# Shaping a nanobody against a bacteriophage protein

The target is a bacteriophage protein from Burkholderiaceae, or possibly one domain of it.

Target sequence: MLPNRLNSRIADVICQTIAEERSAADTTSPAWRERCEVAQVAMFTDSDRRIFLSSIAHRRGEAAANALEQSADALRTQAIFKLARKPS

The binder is a nanobody (VHH) with this starting sequence: QVQLQESGGGLVQAGDSLRLSCTTSGSTSIVKAHGWFRQAPGEEREFGASILRNGIAAYADSVKGRFTISRDNAKNTVYLQMNSLKAEDTAVYYCAAARFPGGNRDLVEYYWGQGTQVTVSS

The two are predicted to dock like this:
């Protein structure tokens, strides 16, 4: 189905982005672990994302959930634009 | 509908700065994100930078640290500040906008400007 196909392509771009970042990152750092969490959230469907972020808000507070959501939205939007095509 | 108009392109010297503008008209409230792309002659379109309505930005590695995307919601305008320009930045620069129908992150509609030429001479 087209929506599933687009989401799969977006997830592939996100995974490639993270893989490129991994090669230059300290993968033992808290910053890297946070980046991986951002990528995970960026790849979720709307329902999975909502459930996950609600759990984060409960466990770590609303500010943490909001920051994570904003970072994930930026990463996902970048991936969406990398897939963009001009209409012709 | 949504229309995009780029401006600010031109001929500059390497090391110079240039600011591009992208003004959005029409149904501006439905636009959730803007992006800047570029296309050099004979090359595929390349993502440069994006900005969400709330101001969060992302950048391609090739321009990170030199380009800054920003927005002025009152003017419905997104800017691309390009510093330390190099000859390889020569391209037609396109503004793009995205909406997500019904708030569904799996569906996207894109709107494109006509492009503005940036030429960087050495």
């Amino acid at each position: 189905m087209l929506p599933n196909r687009l989401n799969s392509r977006i997830a592939d771009v996100i995974c490639q982005t993270i893989a490129e970042e991994r090669s230059a990152a300290d993968t033992t750092s808290p910053a890297w672990r946070e980046r991986c969490e951002v990528a995970q959230v960026a790849m979720f469907t709307d329902s999975d994302r909502r459930i996950f972020l609600s759990s984060i808000a409960h466990r770590r507070g609303e500010a943490a959930a909001n920051a994570l959501e904003q970072s994930a939205d930026a990463l996902r939007t970048q991936a969406i634009f990398k897939l963009a095509r001009k209409p012709s | 509908q949504v229309q995009l108009q780029e401006s600010g392109g031109g001929l500059v010297q390497a090391g110079d700065s240039l600011r591009l503008s992208c003004t959005t008209s029409g149904s501006t409230s439905i636009v959730k994100a803007h992006g800047w792309f570029r296309q050099a002659p004979g090359e595929e379109r390349e993502f440069g930078a994006s900005i969400l309505r709330n101001g969060i930005a992302a950048y391609a590695d090739s321009v990170k640290g030199r380009f800054t995307i920003s927005r002025d919601n009152a003017k419905n305008t997104v800017y691309l500040q390009m510093n330390s320009l190099k000859a390889e930045d020569t391209a037609v620069y396109y503004c793009a906008a995205a909406r997500f129908p019904g708030g569904n992150r799996d569906l996207v509609e894109y709107y494109w400007g006509q492009g503005t030429q940036v030429t960087v001479s050495s």

Numbering runs sequentially along each chain, without an antibody scheme. The site lies mostly along a target helix, from charged E69, D73 and R76 through T77 to hydrophobic I80 and F81. Target loops around D46 and A84 flank it. The nanobody meets this surface with its framework and its three variable loops, CDR1, CDR2 and CDR3.

All structures and binding effects here are computed, not measured, and may be mistaken.

## CDR2 and the pocket around target F81

Problem, round 1: What does L52F do to the predicted strength of the complex?

Solution: It weakens it in the model. Binder L52, in CDR2, rests against target D73 and T77, whereas the phenylalanine variant has no reliable bound pose. The larger ring may not fit this version of the interface. The starting design remains the running best.

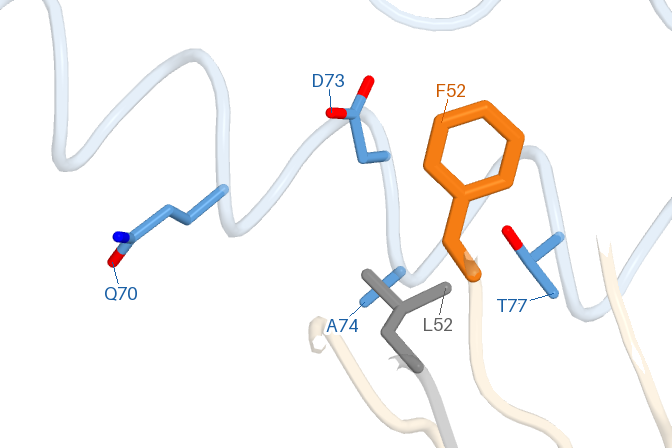
L52F beside target Q70, D73, A74 and T77, with the old side chain gray, the new one orange and target residues blue. These views use one predicted model apiece and draw its polar contacts as dashes; the text counts only contacts that most of the models share.

Problem, round 2: Is the interaction with the target likely to be reinforced by G35H?

Solution: No, it is predicted to be undermined. Binder G35, in CDR1, only grazes target F81, and with histidine the binder cannot be placed confidently. Glycine probably leaves space that the target's ring needs.

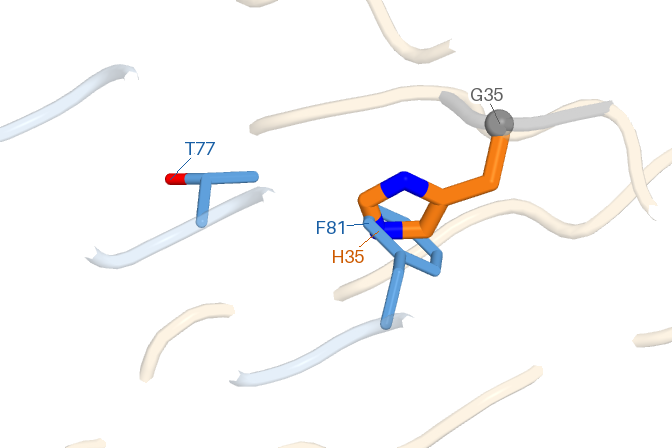
G35H laid onto the earlier design's pose, with target T77 and F81.

Problem, round 3: Does A96L make this binder stickier to the target in the model?

Solution: No, it is predicted to be about equally sticky, so alanine stays. Both residues touch target F81 from the base of CDR3. The added hydrocarbon seems tolerated but reaches no new partner.

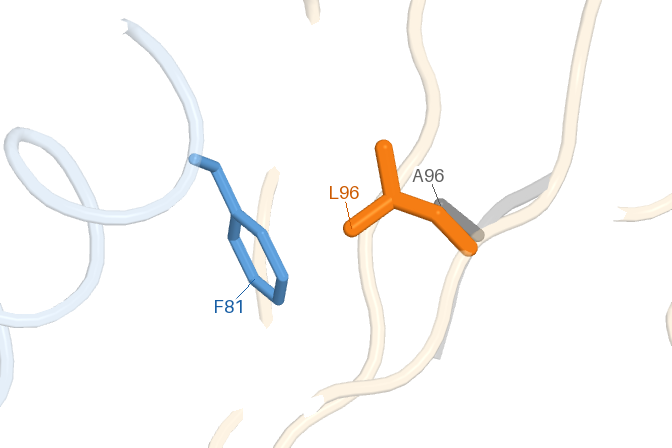
A96L next to target F81.

Problem, round 4: Does A96F weaken predicted binding?

Solution: Yes, it does. Alanine's contact with target F81 gives way to an uncertain pose. Since leucine is tolerated here, the likely limit is the bulk or rigidity of an aromatic ring.

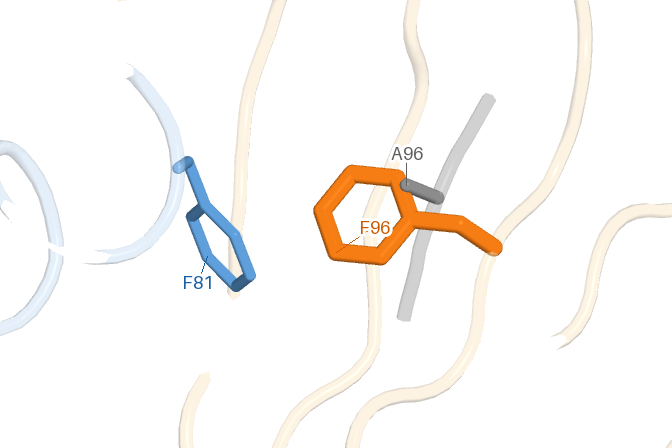
A96F next to target F81.

Problem, round 5: What does S50T do to the computed strength of the complex?

Solution: Nothing notable, and serine stays. Either side chain meets target F81 from CDR2, so the extra methyl group appears to add little. Elsewhere, binder R105 stops leaning on target R76.

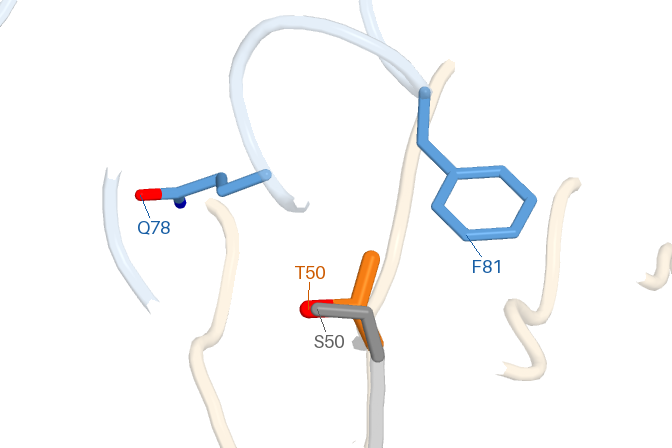
S50T with target Q78 and F81.

## The loops around the rim

Problem, round 6: Is the interaction likely to be reinforced by N104M?

Solution: No, the prediction leaves it as is, and the edit is dropped. Asparagine and methionine both merely brush target D46 from CDR3. Binder R105 loses its closeness to the similarly charged target R76, without evident benefit.

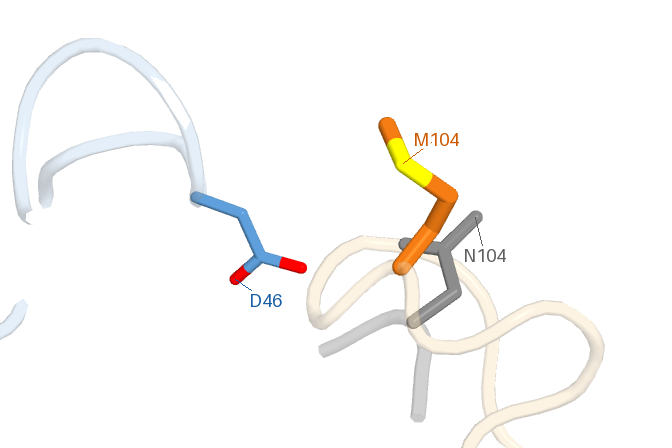
N104M near target D46.

Problem, round 7: Does K32H make the modelled binder stickier?

Solution: Yes, it is predicted to be stickier, and K32H enters the running best. Neither residue at this CDR1 position touches the target steadily. The changes lie elsewhere: binder D106 gains a hydrogen bond to the target D46 backbone, and binder L107 meets target P3. Binder R105 loses its salt bridge to target D46 and its packing against R76, while binder W112 leaves target P87. Any benefit seems indirect, and these mixed shifts do not clearly explain it.

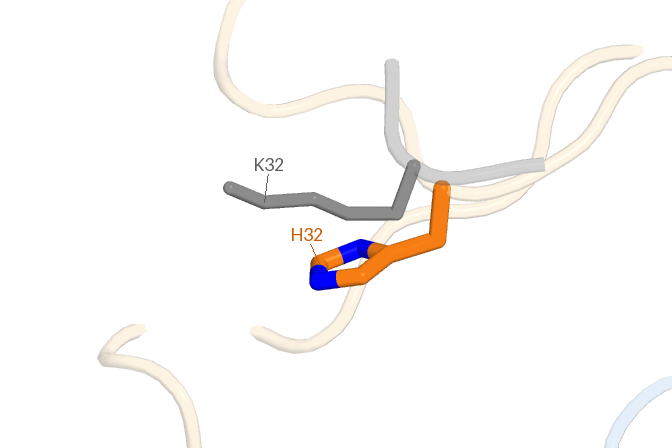
K32H, with no target residue close enough to draw.

Problem, round 8: With H32 in place, does L52F weaken predicted binding?

Solution: Yes, it does. Leucine lies against target T77, while phenylalanine again yields no dependable pose. K32H alone apparently does not accommodate the ring.

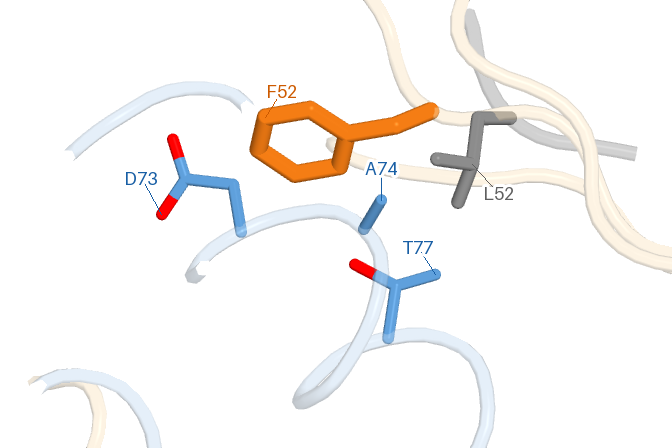
L52F with target D73, A74 and T77.

## CDR3 and the target helix

Problem, round 9: What does Y110K do to the modelled strength of the complex?

Solution: Nothing notable, so tyrosine stays. Binder Y110 touches target I80 and A84 and hydrogen-bonds to the I80 backbone. Lysine keeps only A84, and contacts elsewhere with target Q78 and P3 lapse. New contacts from binder N104 and R105 to target D46, and from binder W112 to target P87, may compensate.

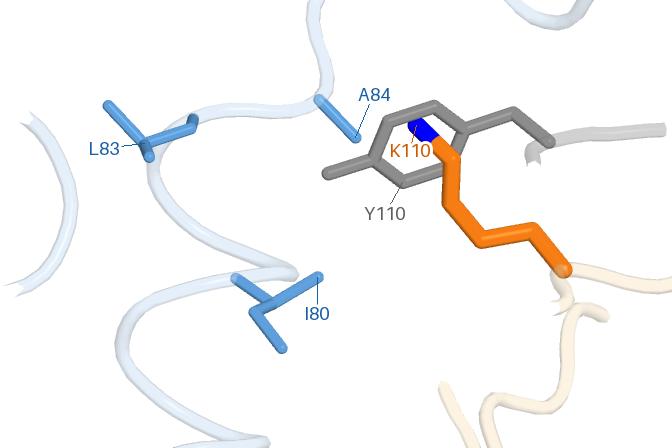
Y110K with target I80, L83 and A84.

Problem, round 10: Is the interaction likely to be reinforced by R105N?

Solution: No, it is predicted to be severely undermined. Binder R105 lies against target D46 and R49, forms a salt bridge with D73 and makes a backbone hydrogen bond to R76. Asparagine gives no trustworthy pose. Arginine's reach and charge seem to outweigh any repulsion from the two nearby target arginines.

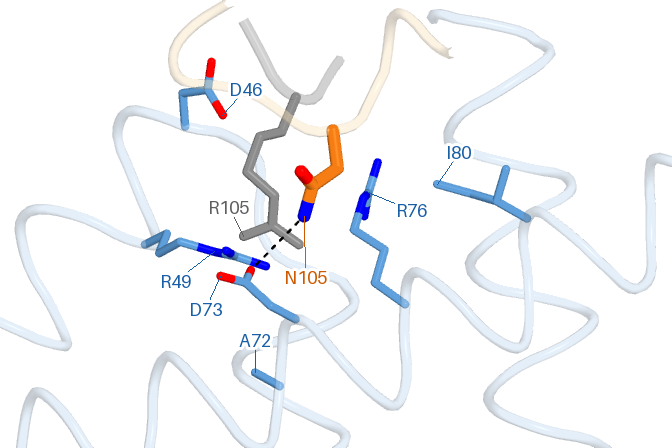
R105N among target D46, R49, D73 and R76.

Problem, round 11: Does A98L make this binder stickier in the model?

Solution: Yes, it is predicted to be far stickier, and the running best becomes K32H+A98L. Alanine reaches only target F81, whereas leucine spans I80 and F81. Covering more of this hydrophobic patch plausibly explains the gain. Binder H32 also acquires a hydrogen bond to target T77.

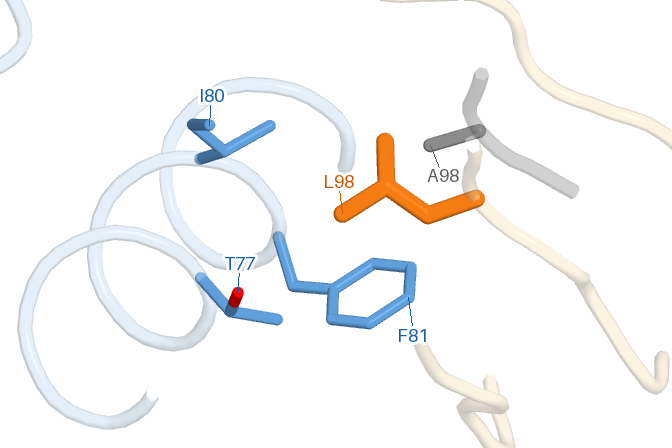
A98L with target T77, I80 and F81.

Problem, round 12: Does N104H weaken computed binding?

Solution: Yes, greatly. Like asparagine, histidine hardly reaches target D46, but other contacts rearrange. Binder R105 switches its salt bridge from target D73 to D46, binder D106 trades target T45 for N4, and binder H32 loses its bond to target T77. Methionine is neutral in the starting design, so the cost may come from these shifts rather than size alone.

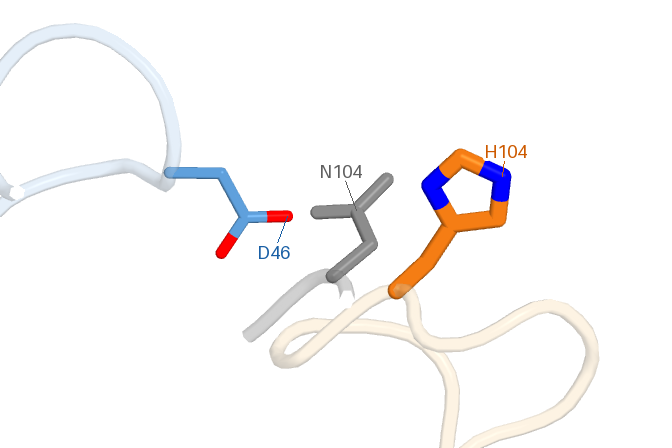
N104H near target D46.

## CDR2 opposite target Q70 and D73

Problem, round 13: On K32H+A98L, what does L52F do to the predicted strength of the complex?

Solution: It strengthens it in the model and joins the running best. Phenylalanine keeps leucine's contacts with target D73, A74 and T77 and adds Q70. Binder A33 and F100 now meet target T77, although binder H32 loses its hydrogen bond there. Only A98L separates this from round 8, suggesting that L98 seats the helix in a way that suits the ring.

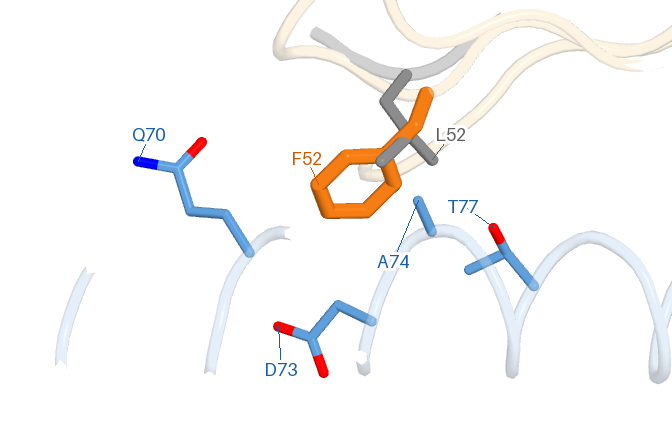
L52F with target Q70, D73, A74 and T77.

Problem, round 14: Is the interaction likely to be reinforced by F52R?

Solution: No, it is expected to be badly undermined. Arginine still touches target D73, A74 and T77, adds a salt bridge to D73, and replaces packing against Q70 with a hydrogen bond to its backbone. However, binder A33 and L98 lose target T77, and binder I56 loses target A74. The polar bonds and new outlying contacts with target P3 and R85 apparently cannot repay looser packing along the helix.

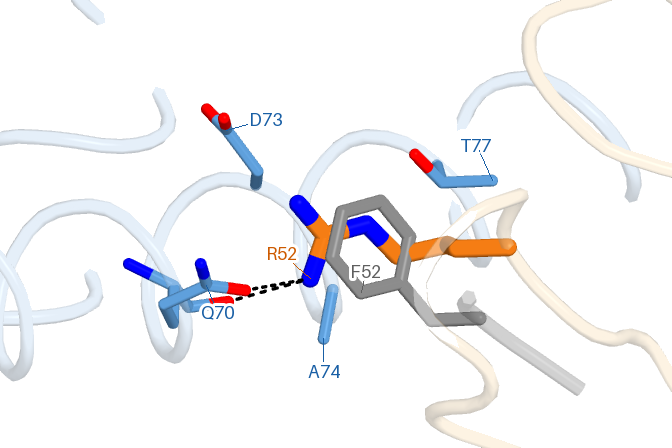
F52R with target Q70, D73, A74 and T77.

## CDR3 and CDR1, from target D46 to F81

Problem, round 15: Does D106T make the modelled binder stickier?

Solution: No, it is predicted to be far less sticky. Binder D106 touches target T45 and D46 and hydrogen-bonds to the D46 backbone, while threonine retains only T45. Binder N104 and R105 also lose packing against target D46, and binder F100 leaves target T77. Aspartate may anchor this stretch of CDR3.

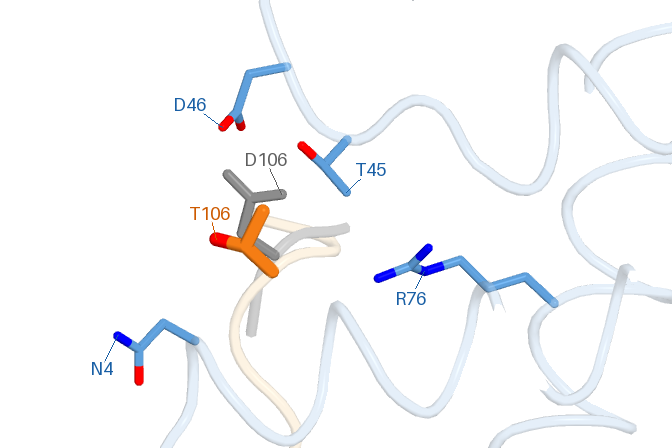
D106T with target N4, T45, D46 and R76.

Problem, round 16: Does L98K weaken predicted binding?

Solution: Yes, sharply. Binder L98 nestles against target T77, I80 and F81, and the lysine variant finds no convincing pose. Burying an unpaired charge in this largely nonpolar patch is probably costly.

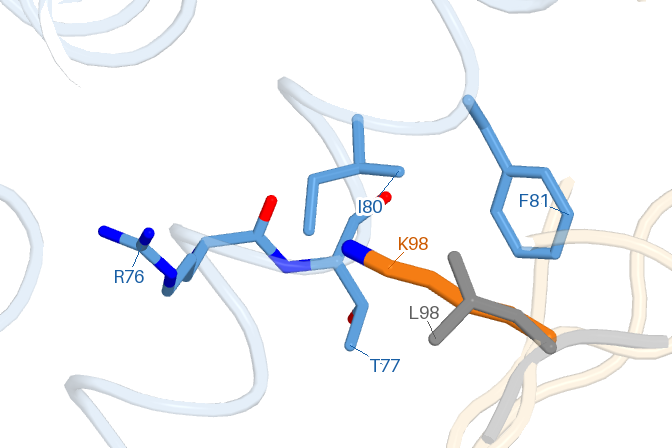
L98K laid onto the earlier design's pose, with target R76, T77, I80 and F81.

Problem, round 17: With L98 and F52 present, what does R105N do to the computed strength of the complex?

Solution: It weakens it greatly. Binder R105 now forms salt bridges with target E69 and D73, plus backbone hydrogen bonds to D46 and R76. Asparagine again leaves the pose unresolved, presumably because a short, neutral side chain cannot sustain this network.

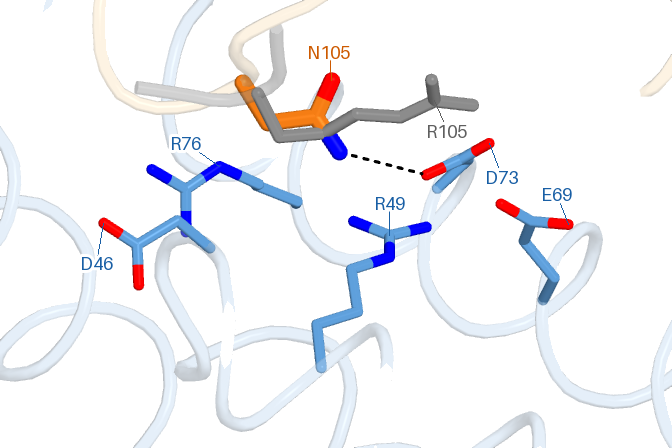
R105N among target D46, R49, E69, D73 and R76.

Problem, round 18: Is the interaction likely to be reinforced by A33F?

Solution: No, it is predicted to be heavily undermined. Both residues touch target T77 and F81 from CDR1. Binder N54 gains target Q70, and binder A96 and Y110 gain target F81. Yet framework residues F37, R45 and F47 lose target A84, K86 and F81, respectively. The ring may lever the target away from the framework.

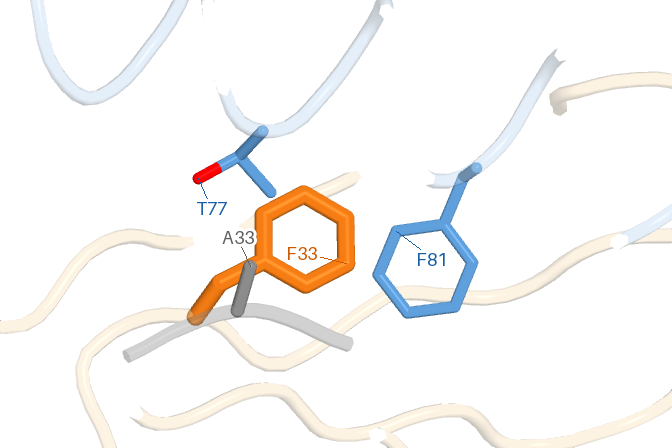
A33F with target T77 and F81.

## The whole interface

The best design overall is K32H+L52F+A98L, predicted to bind far better than the start, with a confidently modelled interface.

Final sequence: QVQLQESGGGLVQAGDSLRLSCTTSGSTSIVHAHGWFRQAPGEEREFGASIFRNGIAAYADSVKGRFTISRDNAKNTVYLQMNSLKAEDTAVYYCAALRFPGGNRDLVEYYWGQGTQVTVSS

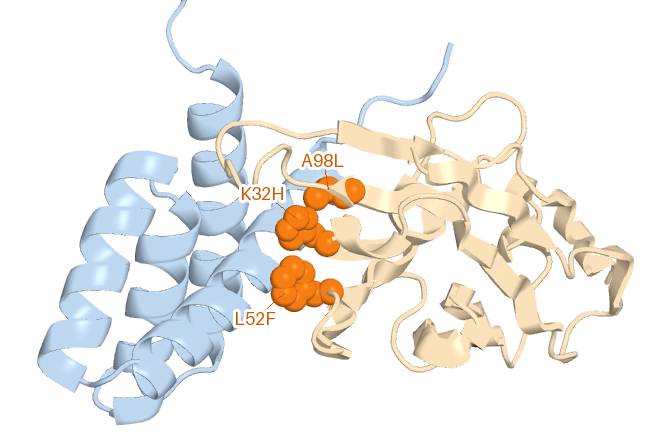
The final complex, with the target pale blue, the binder pale orange and side chains that differ from the start as orange spheres.

The predictions favor a hydrophobic cradle for target I80 and F81, built from binder L98 together with F37, F47, F100 and V108. Nearby, they favor keeping binder positions 33 and 35 small, while position 96 accepts alanine or leucine. Phenylalanine at binder position 52 extends the packing along the helix, but helps only once L98 is present.

At the polar end, they favor binder R105 reaching target E69 and D73, and binder D106 holding the target's D46 loop. Histidine is preferred to lysine at binder position 32, for unclear reasons.

The binder edits they argue against are rings at 33, 35 or 96, positively charged side chains at 52 or 98, histidine at 104, asparagine at 105 and threonine at 106.